# Fitting a helical minibinder to the flagellar export protein FliJ

This site on FliJ from Roseobacteraceae posed a problem of mixed chemistry. Its helices presented leucine and isoleucine side chains among lysines and arginines, so a binder had to cover a greasy surface while leaving the neighbouring charges paired or exposed to water.

Target sequence: MMSKDLKKLRSLKEIAELSLTAELAKLAAIKREEEGPKARLREIDAARAQRVQHVGASDGFDMASLMGADTAWHRWVEKEKRQALRDLAQIAERRETQLGQTRKAFGKKDALDRLTERHTGKM

Starting binder, 67 residues: SRRAEIEQDLQFMIELEVDLERIYDALEEAAKGSSEKLRKRIRDTRQDVREILALVIKILREEIRKV

Structure prediction before any mutation:
Amino acid sequence: MMSKDLKKLRSLKEIAELSLTAELAKLAAIKREEEGPKARLREIDAARAQRVQHVGASDGFDMASLMGADTAWHRWVEKEKRQALRDLAQIAERRETQLGQTRKAFGKKDALDRLTERHTGKM
Amino acid sequence: SRRAEIEQDLQFMIELEVDLERIYDALEEAAKGSSEKLRKRIRDTRQDVREILALVIKILREEIRKV
């Protein structure tokens, strides 16, 4: 290989590296999208745990009022939890697809790096 | 095995060739309205990258035949 081929090979490596960087940025953006629904689920779980502790400590003799408010609250919680889980499922599908694309970009860059070493020493 | 490694590298380079065409199509589209100097530099670099990648693919195919 001639020295101008080495310059062209460097340009090819640079594009492959930029492509990998772009795929990593997309993956990072998807991970940021996951934090919202995950935080919501943690808030729901914490609120449920606190409510169970509070109800257990209270005077339970007004059961009709507690049962009615408790039922409405549980419906609301389940609705919110289903929505957060749907959001996470959609994001997880995109994350898995993007992870596949990111792995391919890394494989291409890695193969090219190894081939460049062979070119400078053995080709 | 040695043959399997070369075949995997070849497959990656073939896929990279497809990717580079998409990347350069997007770059040339984005460069519409830019100076002719910039557009020419993009086209020249595209051609350089095509040529070296084609050479790498050719070398890998030759290596497979030896193994």

All structures and changes in binding described here were computed, not measured. Each candidate carried one binder edit and was compared with the incumbent, the best design up to that point.

## Candidate 1: D19W

For predicted binding to the target, D19W in the binder's first helix was very harmful. Asp19 had formed a salt bridge with target Lys108. Tryptophan replaced that negative charge with a bulky ring, and the variant could not be placed reliably on FliJ.

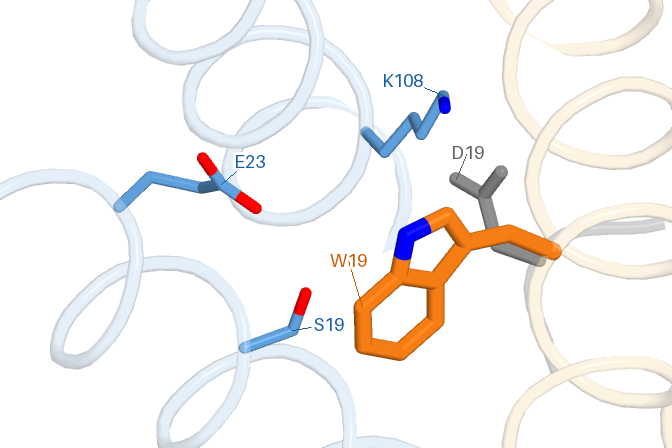
D19W laid onto the earlier pose near target Ser19, Glu23 and Lys108, with the old side chain gray, the new one orange and target residues blue. Here and below, any dashes link polar atoms that lie close in one sampled model; the description keeps to bonds found in a majority of the models.

## Candidate 2: D19Q

According to the structural model, D19Q sharply decreased binding. Glutamine could offer hydrogen bonds but no charge to pair with target Lys108, and no dependable complex emerged. Polarity alone seemed insufficient to replace the aspartate.

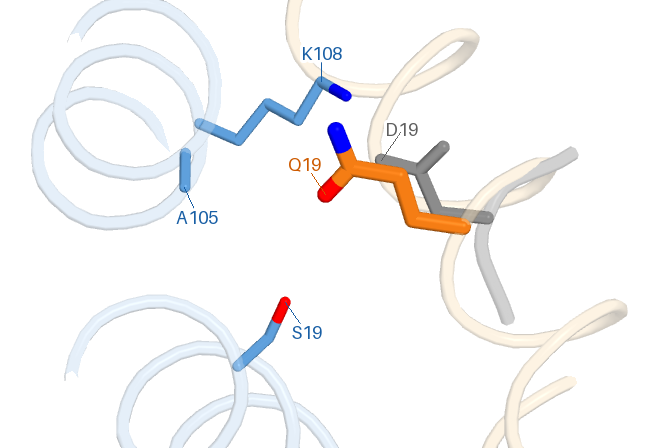
D19Q overlaid on the earlier pose, with target Ser19, Ala105 and Lys108.

## Candidate 3: L60K

With L60K in the second helix, binding was expected to fall far below that of the incumbent. Leu60 had rested against target Leu115, whereas the lysine variant had no well-defined placement. A positive charge probably suited neither that hydrophobic contact nor the basic surface around it.

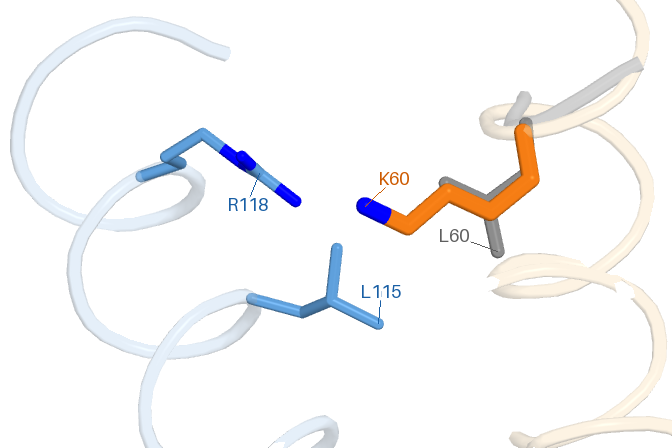
L60K overlaid on the earlier pose, with target Leu115 and Arg118.

## Candidate 4: D19E

Predicted affinity following D19E dropped steeply against the incumbent. Glutamate kept the charge that had paired with target Lys108, yet the binding geometry became uncertain. Since it adds only a methylene group, side-chain reach may have mattered as well as charge.

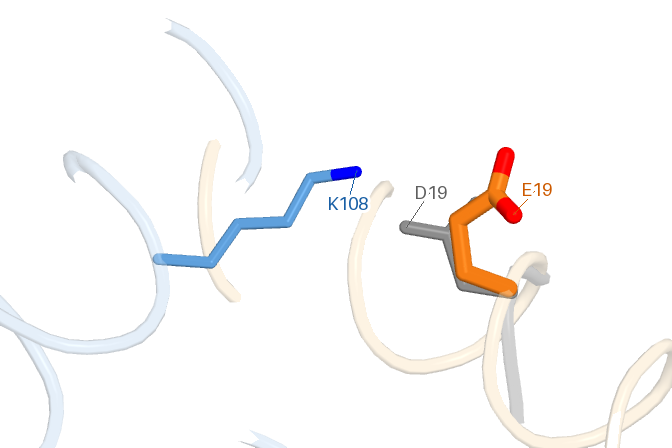
D19E superimposed on the earlier pose beside target Lys108.

## Candidate 5: D19G

When D19G was made, modelled binding went down sharply, and no reliable complex remained. Glycine removed the side chain that had met target Lys108 and may also have loosened the helix. Excess bulk therefore could not explain every loss at this position.

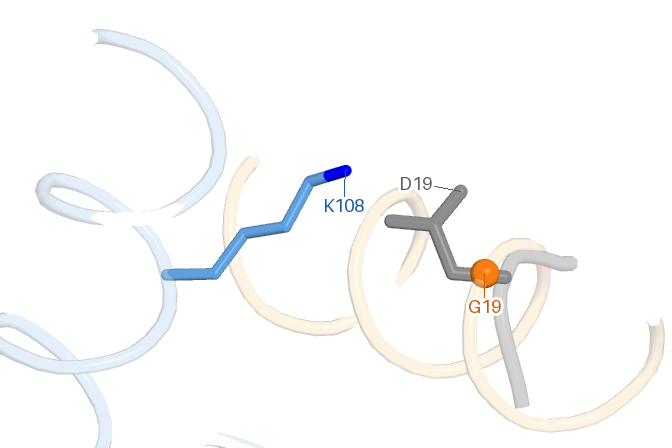
D19G superimposed on the earlier pose beside target Lys108.

## Candidate 6: L16Y

For predicted binding, L16Y in the first helix was beneficial, and this candidate replaced the starting design as incumbent. Leu16 had only grazed target Leu12, Lys108 and Leu112. Tyrosine packed against those residues and target Ala16, and hydrogen-bonded to the backbone of Leu12 and Ala16. Its larger ring plausibly filled space that leucine had left open.

Elsewhere, binder Glu5, Leu55 and Val56 gained contacts with target Arg114, Asp5 and Leu112, respectively, while binder Val49 lost its packing against target Ser11 and Leu12.

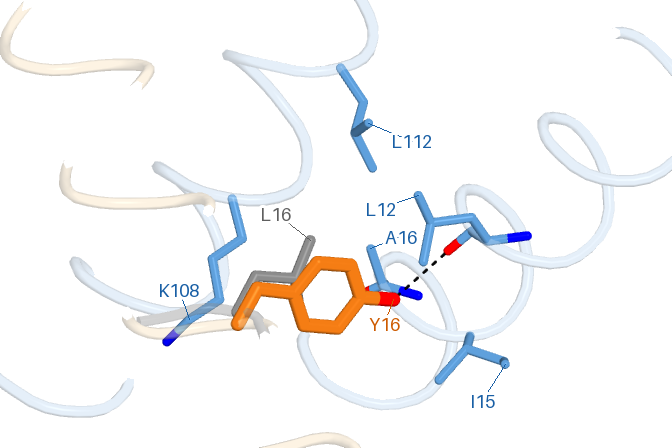
L16Y among target Leu12, Ile15, Ala16, Lys108 and Leu112.

## Candidate 7: L20F

According to the model, L20F in the first helix greatly decreased binding. Leu20 had lain against target Ile15, and with phenylalanine the binder found no convincing orientation. The contacts did not reveal why this design responded so badly to the ring.

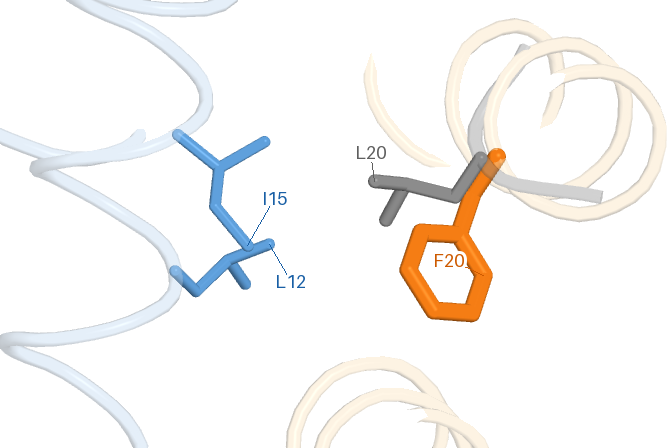
L20F with target Leu12 and Ile15.

## Candidate 8: T45S

Once T45S was introduced in the second helix, binding was expected to increase relative to the incumbent, and the edit was carried forward with L16Y. Neither threonine nor serine made lasting contact with FliJ. A close approach between like charges, binder Arg2 and target Arg118, disappeared, but the contacts did not explain how removing a distant methyl group helped.

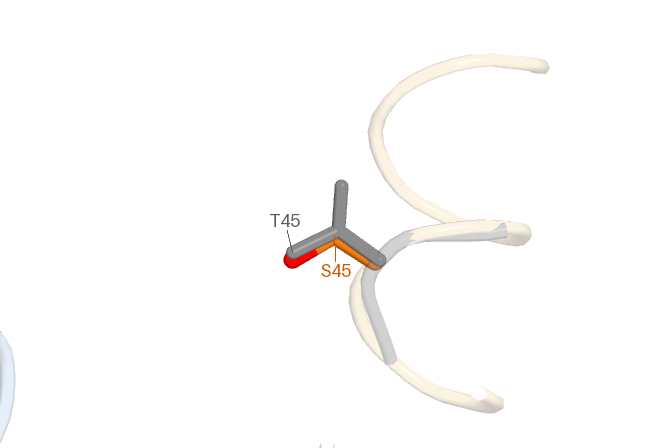
T45S, with no target residue near enough to be drawn.

## Candidate 9: V56L

When V56L was made in the second helix, computed binding went down steeply. Val56 had packed against target Leu112 and Leu115, while leucine kept only Leu115. Binder Tyr16 also lost its hydrogen bond to target Leu12 and its contact with Leu112, and binder Leu55 parted from target Asp5. The longer side chain apparently disturbed the surrounding fit in this design.

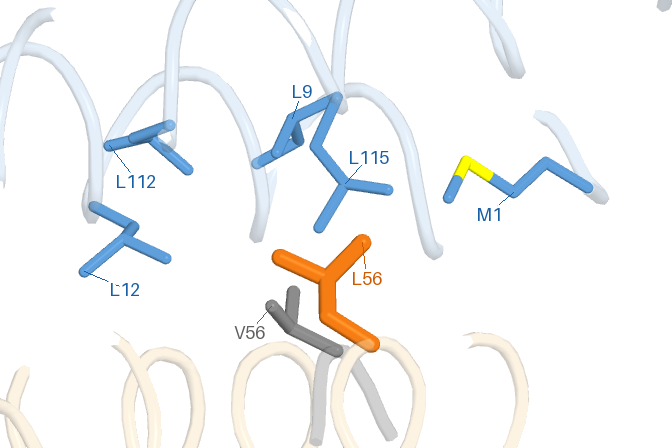
V56L among target Met1, Leu9, Leu12, Leu112 and Leu115.

## Candidate 10: D9N

Predicted affinity following D9N, in the first helix, fell far below the incumbent's. Asp9 had touched target Ala111 and formed a salt bridge with Arg114, but the variant gave no trustworthy arrangement. Because asparagine is similar in size and neutral, the lost charge was the likely cause.

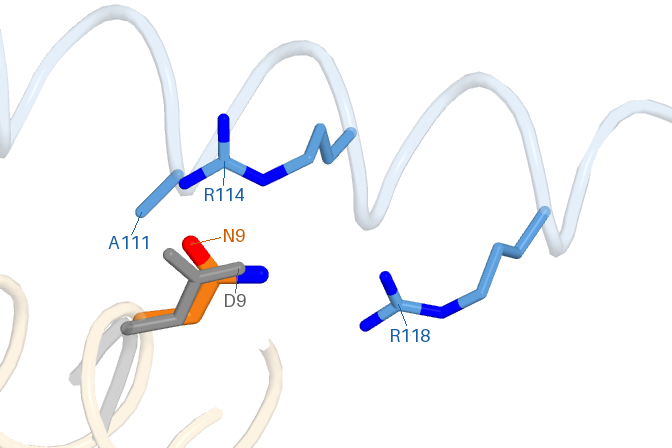
D9N laid onto the earlier pose, with target Ala111, Arg114 and Arg118.

## Candidate 11: E63L

For modelled binding, E63L near the end of the second helix was severely harmful. Glu63 had made a salt bridge to target Arg118 and a hydrogen bond to His119. Leucine could supply neither, which may explain why the binder's position became uncertain.

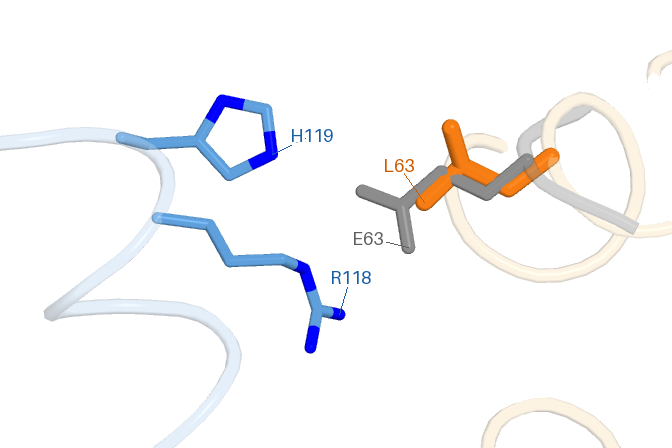
E63L laid onto the earlier pose, with target Arg118 and His119.

## Candidate 12: L20F

According to the structural model, L20F increased binding in the design carrying Tyr16 and Ser45, and this candidate became the incumbent. Phe20 gave up leucine's contact with target Ile15 and found no steady partner on FliJ. Binder Glu15 gained salt bridges to target Lys104 and Lys108, while binder Tyr16 lost its hydrogen bonds to the target backbone and its packing against Ala16.

The benefit therefore seemed indirect, perhaps arising from how the first helix sat. The same edit had fared very poorly with Thr45 present, suggesting that its effect depended on binder position 45.

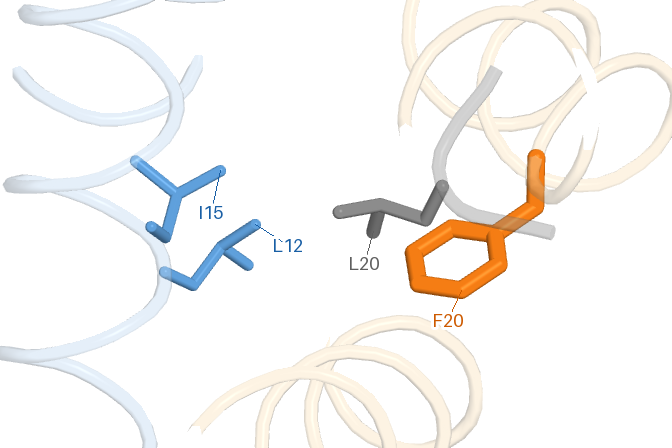
L20F with target Leu12 and Ile15.

## Candidate 13: Y16L

With Y16L, which restored the starting residue, binding was expected to decrease greatly relative to the incumbent. Tyr16 had packed against target Leu12 and Lys108, and leucine reached these as well as Ala16. Binder Asp19 and Ile23 gained contacts with target Lys108 and Ile15, respectively, but binder Glu15 lost its salt bridge to target Lys104, and binder Glu5 left target Arg114.

Tyrosine's hydrogen bonds to the target backbone were already absent in the incumbent, so its value more likely lay in the ring's bulk and its influence on neighbouring contacts.

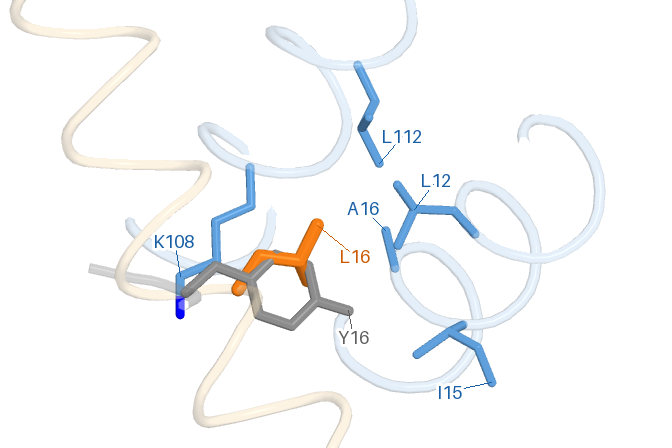
Y16L among target Leu12, Ile15, Ala16, Lys108 and Leu112.

## Candidate 14: E63M

When E63M was made, predicted binding went down sharply, and the complex was poorly defined. Methionine is long and flexible like glutamate but lacks the carboxylate that had engaged target Arg118 and His119. Together with E63L, this suggested a need for polar, probably acidic, chemistry here.

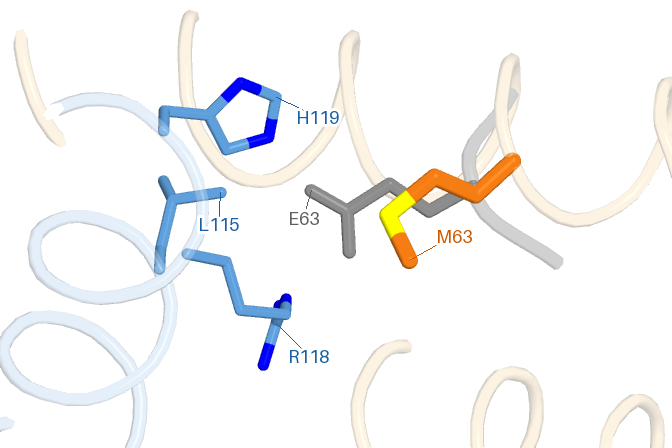
E63M overlaid on the earlier pose, with target Leu115, Arg118 and His119.

## Candidate 15: V56L

Computed affinity following V56L, now in the presence of Phe20, was roughly maintained, and the incumbent stayed. Leucine again kept target Leu115 and lost Leu112, but this time the binder shifted. Binder Asp9 and Met13 gained packing against target Leu115 while losing it against Ala111 and Lys108, respectively, and binder Tyr16 regained target Ala16. Such exchanges may have offset the cost of the larger side chain.

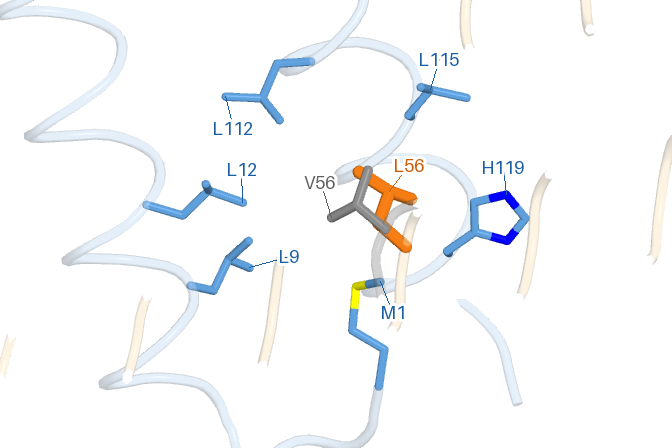
V56L among target Met1, Leu9, Leu12, Leu112, Leu115 and His119.

## Candidate 16: K66A

For predicted binding, K66A near the binder's C-terminus was essentially inconsequential, and it was not kept. Neither lysine nor alanine engaged FliJ steadily, consistent with a position outside the interface.

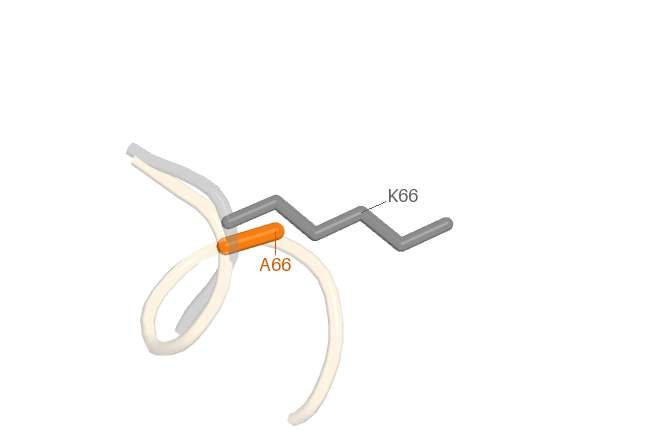
K66A, with no target residue close enough to be drawn.

## Candidate 17: I59R

According to the model, I59R in the second helix strongly decreased binding. Ile59 had packed against target His119, and the arginine variant could not be positioned with confidence. The edit probably sacrificed compact hydrophobic packing while bringing positive charge toward an already basic stretch of FliJ.

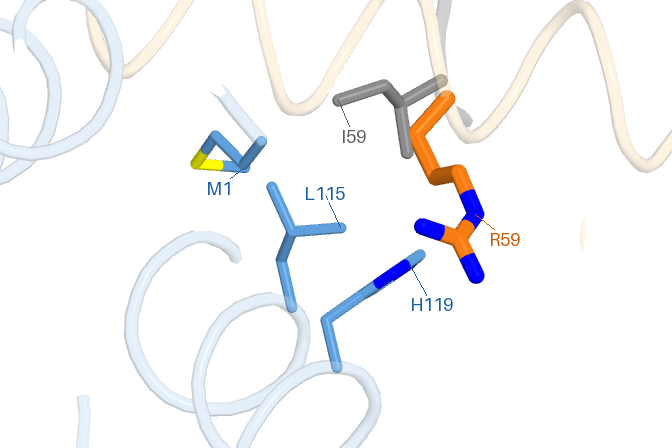
I59R laid onto the earlier pose, with target Met1, Leu115 and His119.

## The design with L16Y, L20F and T45S

Candidate 12 was the best overall. Its predicted binding was far better than that of the starting design, and its interface was modelled with confidence.

Final binder sequence: SRRAEIEQDLQFMIEYEVDFERIYDALEEAAKGSSEKLRKRIRDSRQDVREILALVIKILREEIRKV

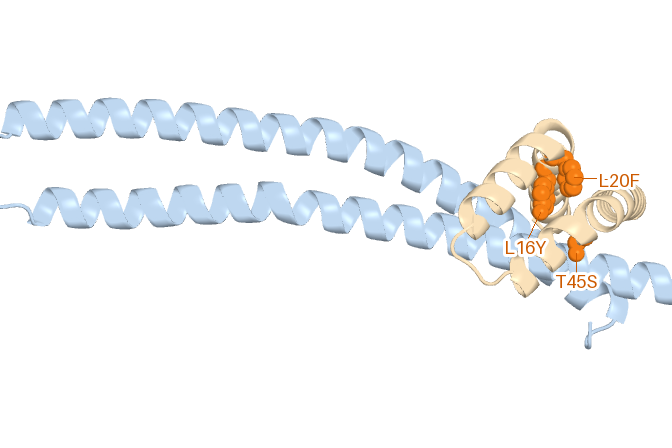
The whole final complex, with the target pale blue, the binder pale orange and side chains that differ from the start as orange spheres.

## What FliJ wants from a binder

The predictions favored a closely fitted hydrophobic centre. On the binder's first helix, tyrosine was preferred to leucine at position 16, against target Leu12 and Lys108, with binder Phe12 and Met13 alongside. On the second, Val49, Ile52 and Leu53 covered target Leu12, and Val56 met target Leu112 and Leu115. Binder Tyr24, Leu27 and Ile42 gathered around target Ile15. Of these positions, only 16 and 56 were varied.

Around that centre, the predictions favored acids facing the target's basic residues, especially binder Asp9 opposite Arg114 and binder Glu63 opposite Arg118 and His119. Binder Glu15 and Glu51, both untested, paired with target lysines. Binder Asp19 outperformed every replacement in the starting design, although its salt bridge was absent from the final complex.

The predictions disfavored removing the charge at binder position 9 or 63 and placing a positive residue at 59 or 60, and enlarging Val56 to leucine was neutral at best. They favored Ser45 and Phe20 despite the lack of steady target contact at either, but Phe20 only when Ser45 accompanied it.